An antibody Fv against Flaviflexus 3-hydroxyacyl-CoA dehydrogenase

The surface covered by the starting antibody ran from a proline-rich loop across several helices and a short connecting loop, mixing hydrophobic patches with glutamines and charged side chains. It belonged to 3-hydroxyacyl-CoA dehydrogenase from Flaviflexus, of which the sequence below may be a single domain.

Target: MNNKGEDIEPKDKFPVPPTPKERVSGPLPDPQKIAENIALGAFEVLSGYRSVQQLQRWLEPQLYVELAQRAGVRSRVRAKKSLPARVINSITCEPAEGVCEASVVVWNIDRPRGCAVRLAEHRGRWRAQALDVI

Starting Fv: VH: QVQLVQSGAEVKKPGASVKVSCKASGYTFTRYEMHWVRQAPGQGLEWIGYIGDKVDPPYYNQKFKNRVTMTRDTSTSTAYMELSRLRSEDTAVYYCARESPTDDFFVNPFDIWGQGTTLTVSS VL: DIQMTQSPSSLSASVGDRVTITCKASQSLSRYGYNLLNWYQQKPGKAPKLLIYAASTLESGVPSRFSGSGSGTDFTLTISPVQAEDFATYYCQQEAILPRTFGAGTKLELK

This is the structural model for those sequences.
């Protein structure tokens, strides 16, 4: 949470994610796969069969809280279960070093759904700065 | 060094309630989900539910819906599971277990377990 | 809910043997490029202990005589060679979707 040039924990604290047990330093993974996994995970959270905290370390803190709030109010989606969501396709671009913008199409429940994801490098890994689930 | 220490054995009558505690040490309690699992005598493991940070409401196995409540006290690094309207079938060892994320996307096994709390429900 | 079927329910082995335990899921556990299946060992009177996660990755400190394999719905835990301390009950667990579910367990006994 606290990094060089980043604010100390704000007045209205965001939850802090766990440290992965086998964290190793290395090259950034393929941002397309990360964006697809975040999109899939978001739809699974909104469908009520994945904990939102499992996405926490992949999302900027405000984005995580916003997704958690959405998951809490989506009772109709949680009541209707179907096959897990799957990626149909995705398109990415890298407008700057350490930044990736992705458009992901996911089959969710009974129709294709769009999801826009912006990833940025943070402490050696990708983290979503924006997530727009349609 | 990382450990989960649970409250002691309980003996209860049918219809009563029990509250089991699980105190964490050696890690930052608020950053990890806590799961509860039980094991009836001579039987396998049964998942009860989890509690995480406050933005993620507790999630309960439907089998226990309306009888289980999970809470936590971050000032004491302690998780609690309360089971109400006890029946003899609730006789089991109750475990808390920490969910620990890995570098793999959505791979979060239970890496640390409490020692277990034996609950006996008898008339 | 995903049902997990373990077999056999028990088996006997001698120290030095190769044993294989299977776990079958009622639907695929493949997601995100991984198989979301974990293996635990439990000795009498003790809490379960994590052995393997993501179907095939050994937890830190677990001896290399343990290995996991499989994908989709069919998974295998192999112990080769069996040691005296390996006589225990083994459980698979899926974490692909909530609720988390376990297999019924496989008890490995000394022959």
């Amino acid at each position: 949470m606290n990094n060089k040039g980043e604010d100390i924990e704000p007045k209205d604290k965001f939850p802090v994610p766990p440290t992965p047990k086998e964290r190793v330093s290395g090259p950034l993974p393929d941002p397309q796969k990360i964006a697809e996994n975040i999109a899939l995970g978001a739809f699974e959270v909104l469908s009520g069969y994945r904990s939102v905290q499992q996405l926490q370390r992949w999302l900027e803190p405000q984005l995580y809280v916003e997704l958690a709030q959405r998951a809490g109010v989506r009772s109709r989606v949680r009541a209707k279960k179907s096959l897990p969501a799957r990626v149909i396709n995705s398109i990415t671009c890298e407008p700057a070093e350490g930044v990736c913008e992705a458009s992901v199409v996911v089959w969710n429940i009974d129709r294709p759904r769009g999801c826009a994801v912006r990833l940025a490098e943070h402490r050696g890994r990708w983290r979503a700065q924006a997530l727009d689930v349609i | 060094q990382v450990q989960l220490v649970q409250s002691g054995a309980e003996v209860k009558k049918p219809g009563a309630s029990v509250k089991v505690s699980c105190k964490a040490s050696g890690y930052t309690f608020t950053r990890y989900e806590m799961h509860w699992v039980r094991q009836a005598p001579g039987q396998g493991l049964e998942w009860i539910g989890y509690i995480g940070d406050k933005v993620d409401p507790p999630y309960y196995n439907q089998k226990f819906k309306n009888r289980v409540t999970m809470t936590r006290d971050t000032s004491t690094s302690t998780a609690y599971m309360e089971l109400s309207r006890l029946r003899s079938e609730d006789t089991a060892v109750y475990y808390c277990a920490r969910e620990s994320p890995t570098d793999d996307f959505f791979v979060n096994p239970f890496d640390i377990w409490g020692q277990g709390t034996t609950l006996t429900v008898s008339s | 809910d995903i049902q997990m079927t373990q077999s056999p329910s028990s088996l006997s082995a001698s120290v030095g043997d190769r044993v294989t335990i299977t776990c079958k899921a009622s639907q695929s556990l493949s997601r995100y490029g991984y198989n979301l299946l974990n293996w635990y060992q439990q000795k009498p009177g003790k809490a379960p202990k994590l052995l393997i996660y993501a179907a095939s990755t050994l937890e830190s400190g677990v001896p290399s005589r343990f290995s996991g394999s499989g994908s989709g719905t069919d998974f295998t835990l192999t112990i080769s060679p069996v040691q005296a301390e390996d006589f225990a009950t083994y459980y698979c667990q899926q974490e692909a979707i909530l609720p988390r579910t376990f297999g019924a367990g496989t008890k490995l006994e000394l022959k």

All structures and binding effects described here were computed, and none was tested experimentally. Antibody residues are marked HC (heavy chain) or LC (light chain), and unmarked residues belong to the target. Numbering runs sequentially along each chain and follows no antibody scheme.

1. The first mutant combined HC F105Y and HC F106Y in CDR-H3. HC F105 had rested against I34, N37, I38, L55 and W58, and HC F106 against G41, R50, Q54 and L55. Predicted binding strength was far lower than for the starting design. The mutant could not be placed reliably on the target. Burying a hydroxyl among partly hydrophobic neighbors may have been costly, but neither swap could be blamed alone.

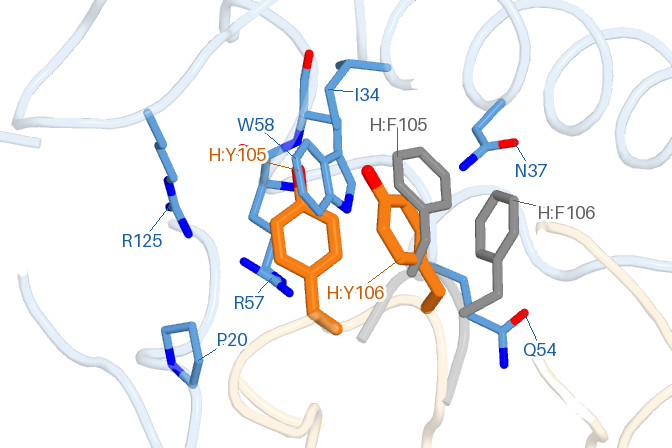
HC F105Y and HC F106Y are laid onto the earlier pose near P20, I34, N37, Q54, R57 and W58, with old side chains gray, new ones orange and target residues blue. The close-ups each come from a single predicted structure, whose polar contacts are dashed; the discussion ignores those that don't recur across predictions.

2. HC G52Y in CDR-H2 was paired with HC D103I in CDR-H3. The glycine had grazed Q53, and the aspartate had lain against E22. With this pair, modeled binding became much worse. No dependable pose emerged. A ring may have been too large for the space around the glycine, although the isoleucine could also have contributed.

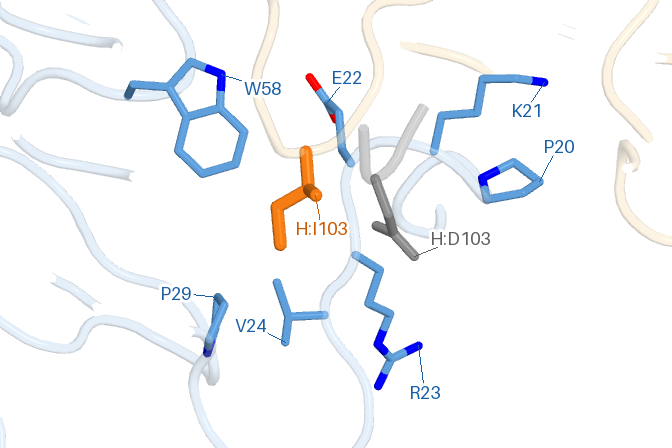
HC D103I is shown with P20, K21, E22 and R23.

3. HC R31F replaced a CDR-H1 arginine that lay along V16, P17 and P18 and hydrogen-bonded to Q53 through its backbone. In the predictions the swap appeared neutral, and it was not kept. The ring met V16 and P18, but the P17 contact and Q53 bond disappeared, as did the salt bridge from LC E59 to K21. An aromatic face could apparently stand in for the arginine's aliphatic stem on this nonpolar stretch.

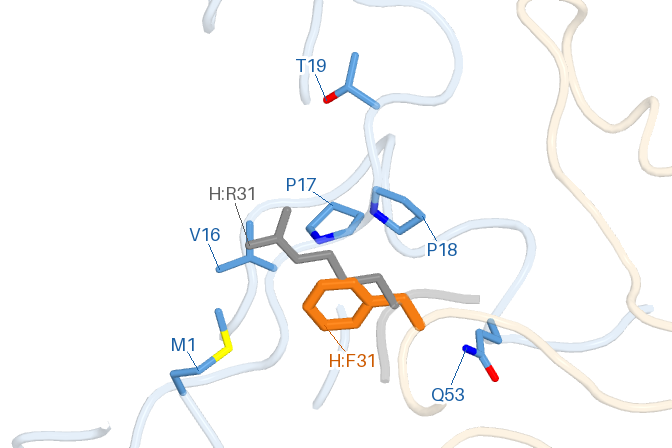
HC R31F is shown with V16, P17, P18 and Q53.

4. HC R31G removed the same side chain, while HC D53F replaced a CDR-H2 aspartate that touched P15 and Y64 and hydrogen-bonded to Y64 and, through its backbone, Q53. The computed effect was strongly unfavorable. The glycine retained only its backbone bond to Q53, and the phenylalanine only its contact with P15. Uncovering the proline-rich loop while giving up the aspartate's bonds probably explained the loss, in unknown proportions.

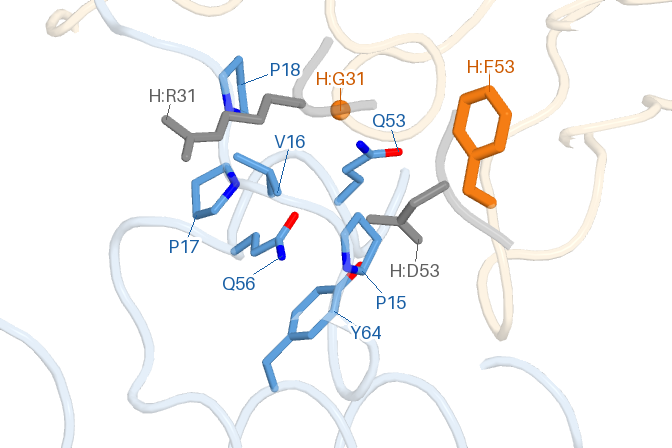
HC R31G and HC D53F are shown with P15, V16, P17, P18, Q53 and Y64.

5. HC G52K changed only the glycine that skimmed Q53. Expected binding strength fell far below that of the starting design, still the best design so far. The complex had no trustworthy arrangement. This single swap suggested that the position needed either glycine's small size or its backbone freedom, though the added charge may also have mattered.

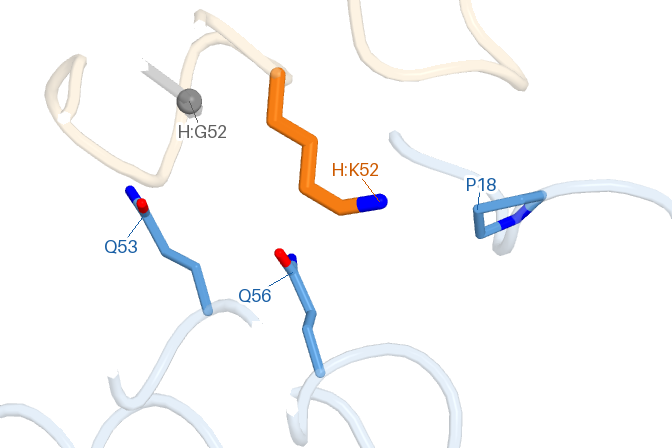
HC G52K is shown with P18, Q53 and Q56.

6. HC N108F replaced a CDR-H3 asparagine that only just reached Q54. Here predicted binding improved, and the mutant became the best design so far. The phenylalanine settled against Q54. Its broad ring probably filled space that the asparagine had left open, illustrating how a polar residue such as glutamine can also offer a packing surface.

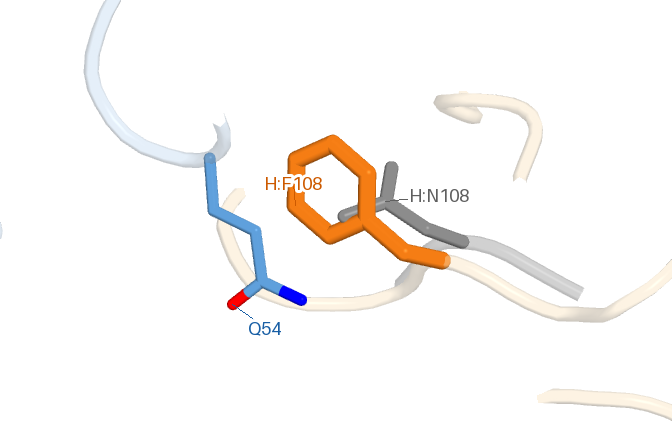
HC N108F is shown with Q54.

7. With HC F108 carried forward, HC D56F and HC P101S altered residues that had contacted V52 and P18, respectively. In the models, the pair appeared to compromise binding severely. No pose was secure enough for its contacts to explain why. Extra bulk in CDR-H2 and the loss of proline's rigidity in CDR-H3 were both plausible causes.

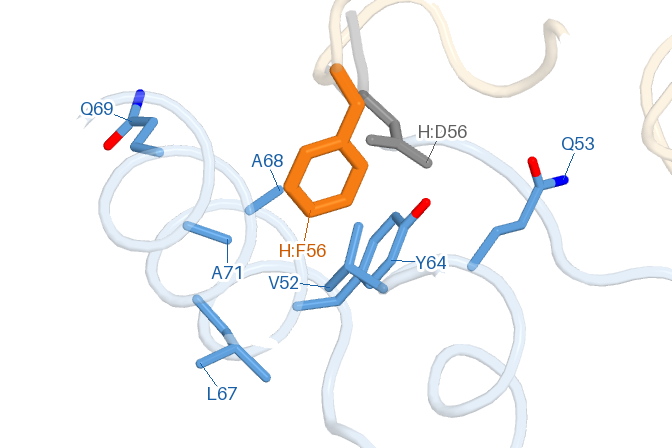
HC D56F is laid onto the earlier pose near V52, Q53, Y64 and A68.

8. HC G52T, beside Q53, was combined with LC L98F in CDR-L3. The leucine had leaned on Y49 and R50, with backbone hydrogen bonds to Y49 and R78. The predicted effect was unfavorable. The threonine hydrogen-bonded to Q53, but the phenylalanine merely brushed Y49, and in the shifted pose CDR-H1 lost contacts with V16 and P18. One or both larger side chains may have displaced the antibody, costing more than the new contacts repaid.

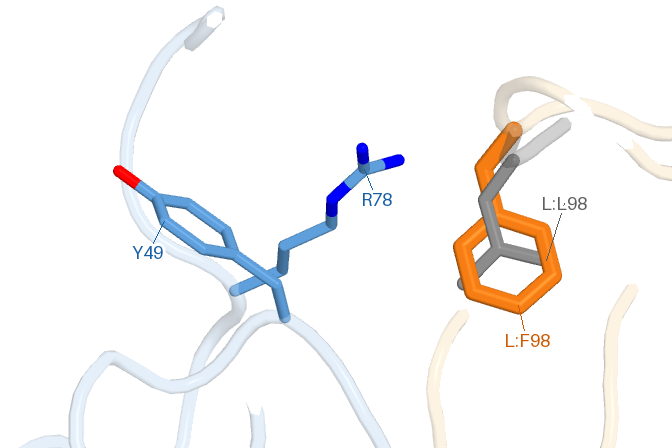
LC L98F is shown with Y49 and R78, with the earlier binder laid onto the new pose.

9. HC R31K exchanged the arginine on V16, P17 and P18, and HC P58W replaced a proline with no persistent target contact. Computed binding strength was far lower than for the best design so far. The antibody shifted, the lysine held V16 and P17 but lost P18 and the Q53 bond, and the tryptophan only grazed N2, V73 and R74. Removing the proline may have reshaped CDR-H2, but its share of the loss was not isolated.

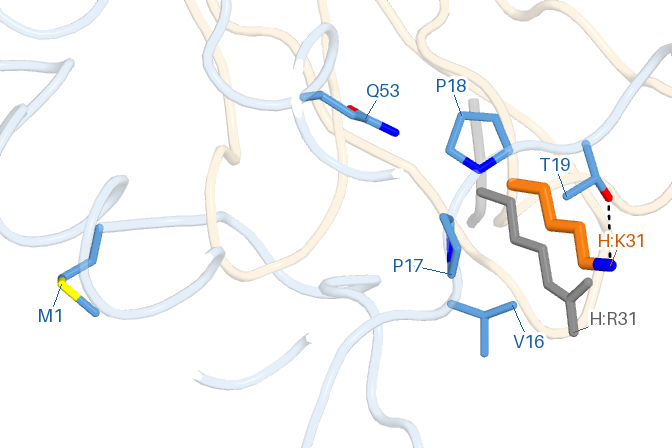
HC R31K is shown with V16, P17, P18 and Q53.

10. HC T102Q was paired with LC I97L. The threonine's backbone had hydrogen-bonded to R57, and the isoleucine had rested on Y49. With these swaps, modeled binding got better, and both were kept. The leucine reached P84 as well as Y49, whereas the glutamine gave up the R57 bond and lightly touched K13. LC Y32 gained a hydrogen bond to the G41 backbone, while a few contacts elsewhere lapsed. Leucine's different branching may have suited the surface between Y49 and P84, although neither swap was tested alone.

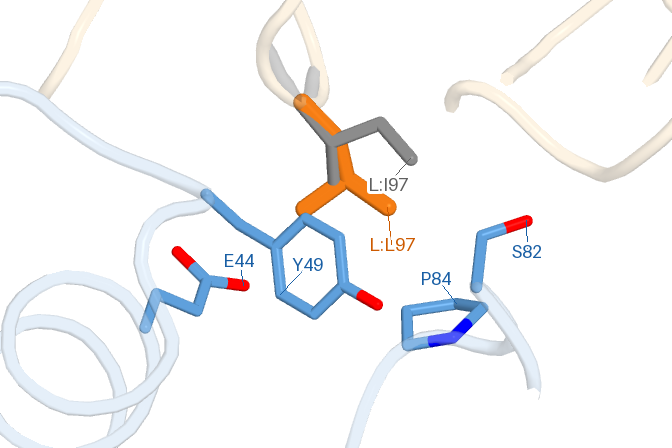
LC I97L is shown with E44, Y49, S82 and P84.

11. HC D56A came together with HC F105Y. The aspartate had touched V52 and formed a salt bridge with R76, and the phenylalanine had sat against I34, N37, I38 and W58. By the predictions, the pair appeared to boost binding, giving a new best design so far. The pose shifted, leaving the alanine in light contact with V52 and Y64. The tyrosine lay against P20, R57 and W58 and hydrogen-bonded to R57, while HC F106 traded R50 and Q54 for N37. HC K54 gained contact with E9, and HC V55 with P15. Either a better-seated CDR-H2 or the tyrosine's new site could have supplied the gain.

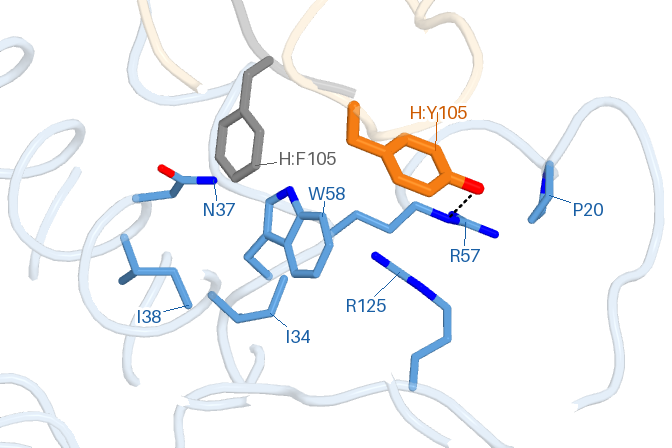
HC F105Y is shown with P20, I34, N37, I38, R57 and W58.

12. HC R31I, on the proline-rich loop, was combined with LC Y32W in CDR-L1. That tyrosine had nestled among N37, L40, G41, E44 and R50, hydrogen-bonding to E44, R50 and the G41 backbone. The modeled effect was strongly unfavorable. In a shifted pose, the tryptophan kept most of the packing but none of those bonds, and the isoleucine kept only its backbone bond to Q53. The missing hydroxyl and the lost cover over V16 to P18 were both likely contributors.

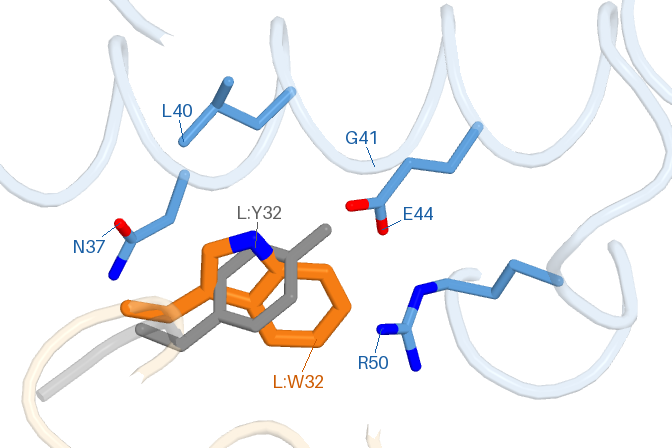
LC Y32W is shown with N37, L40, G41, E44 and R50.

13. HC T30N and HC Q102E changed a threonine at the edge of E9 and a glutamine that by now rested on K21. Predicted binding strength was about level with the best design so far, which was retained. The asparagine skimmed E9 and Q53, the glutamate found no lasting partner, and HC K54 and HC R72 lost their hold on E9. These peripheral contacts seemed to be worth little, and placing an acid near K21 did not produce a salt bridge.

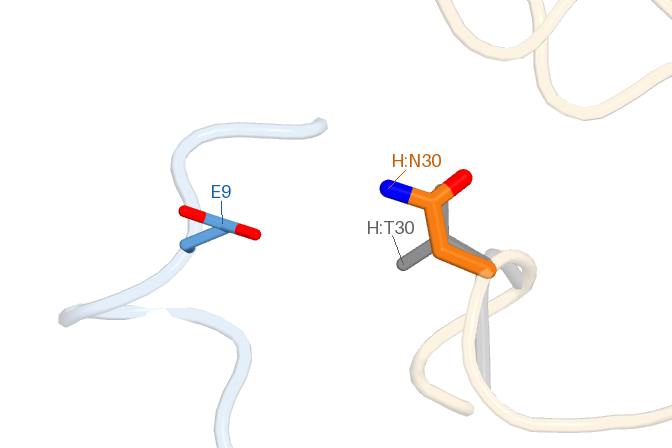
HC T30N is shown with E9, with the earlier binder laid onto the new pose.

14. LC Y32K alone replaced the tyrosine bonded to G41, E44 and R50. In this case, computed binding became far worse. The antibody adopted a different pose, with the lysine forming a salt bridge to E36. A flexible cation presumably could not replace a ring whose hydroxyl both donates and accepts hydrogen bonds, a reading consistent with the tryptophan mutant.

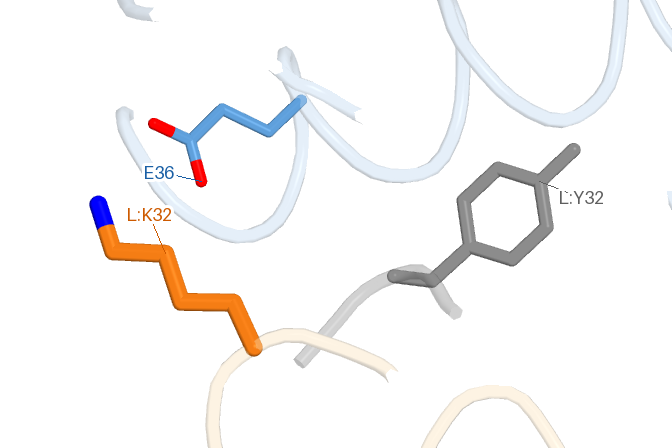
LC Y32K is shown with E36, with the earlier binder laid onto the new pose.

15. HC Y105F reversed an earlier swap, removing the hydroxyl from the ring that touched P20, R57 and W58. The reversal appeared neutral in the models, so the tyrosine stayed. The pose shifted and the phenylalanine returned to I34 and N37, still touching W58. Either ring seemed adequate, which pointed to HC D56A as the likelier source of the gain in mutant 11.

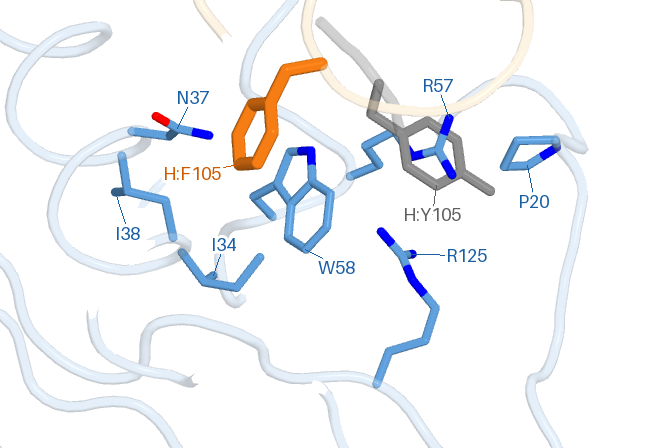
HC Y105F is shown with P20, I34, N37, R57 and W58.

16. HC Y105F was repeated alongside HC E33Q, which altered a glutamate that hydrogen-bonded to S51 and lay against Q53. There was essentially no predicted effect, and neither swap was kept. The glutamine preserved both interactions, the phenylalanine met I34, N37, I38 and W58, and HC F106 moved back to R50 and Q54. S51 apparently accepted a neutral hydrogen-bonding partner as readily as a charged one.

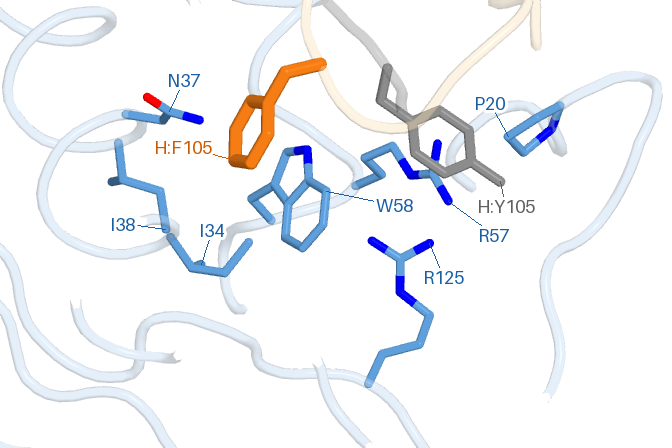
HC Y105F is shown with P20, I34, N37, I38, R57 and W58.

17. HC Y105K and HC F108L replaced the ring against P20, R57 and W58 and the ring against Q54. Expected binding strength was far lower than for the best design so far. No reliable placement was found. The loss of aromatic packing, perhaps with repulsion between the lysine and R57, offered a reasonable but unconfirmed explanation.

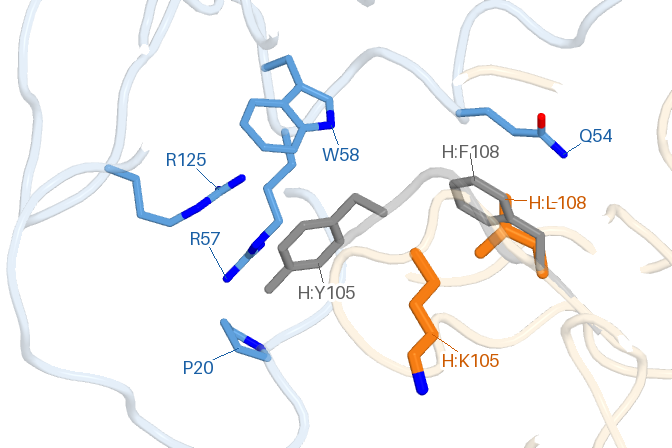
HC Y105K and HC F108L are laid onto the earlier pose near P20, Q54, R57 and W58.

The best design overall was mutant 11, which carried HC D56A, HC T102Q, HC F105Y, HC N108F and LC I97L. It was predicted to bind far better than the starting Fv, and its interface was modeled with confidence.

Final Fv: VH: QVQLVQSGAEVKKPGASVKVSCKASGYTFTRYEMHWVRQAPGQGLEWIGYIGDKVAPPYYNQKFKNRVTMTRDTSTSTAYMELSRLRSEDTAVYYCARESPQDDYFVFPFDIWGQGTTLTVSS VL: DIQMTQSPSSLSASVGDRVTITCKASQSLSRYGYNLLNWYQQKPGKAPKLLIYAASTLESGVPSRFSGSGSGTDFTLTISPVQAEDFATYYCQQEALLPRTFGAGTKLELK

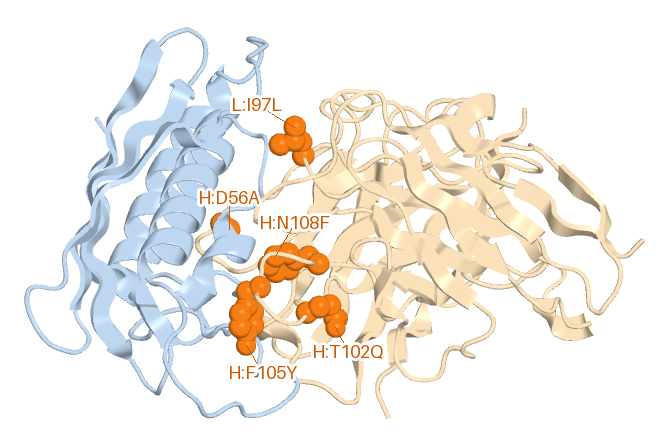
The whole final complex is shown with the target pale blue, the binder pale orange and the side chains that differ from the start as orange spheres.

The predictions favored an aromatic CDR-H3 against this target: phenylalanine or tyrosine at HC 105 beside W58, HC F106 against N37, L55 and W58, and HC F108 on Q54, the clearest gain from a single swap. They also favored tyrosine at LC 32, supplying both packing and hydrogen bonds around G41, E44 and R50. Leucines at LC 97 and LC 98 covered Y49, although the benefit of LC L97 was never separated from that of HC Q102.

Along V16 to P18, the models accepted arginine or phenylalanine at HC 31, and beside S51 either glutamate or glutamine at HC 33. In CDR-H2 they favored glycine at HC 52 and probably alanine at HC 56, with HC D53 left in place to bond to Q53 and Y64. The clearest swaps to avoid were lysine at HC 52 or LC 32. On the weaker evidence of paired swaps, the predictions also discouraged other side chains at HC 52, tryptophan at LC 32, new rings in CDR-H2 or at LC 98, a hydroxyl on HC F106, and removal of the CDR-H3 rings at HC 105 and HC 108.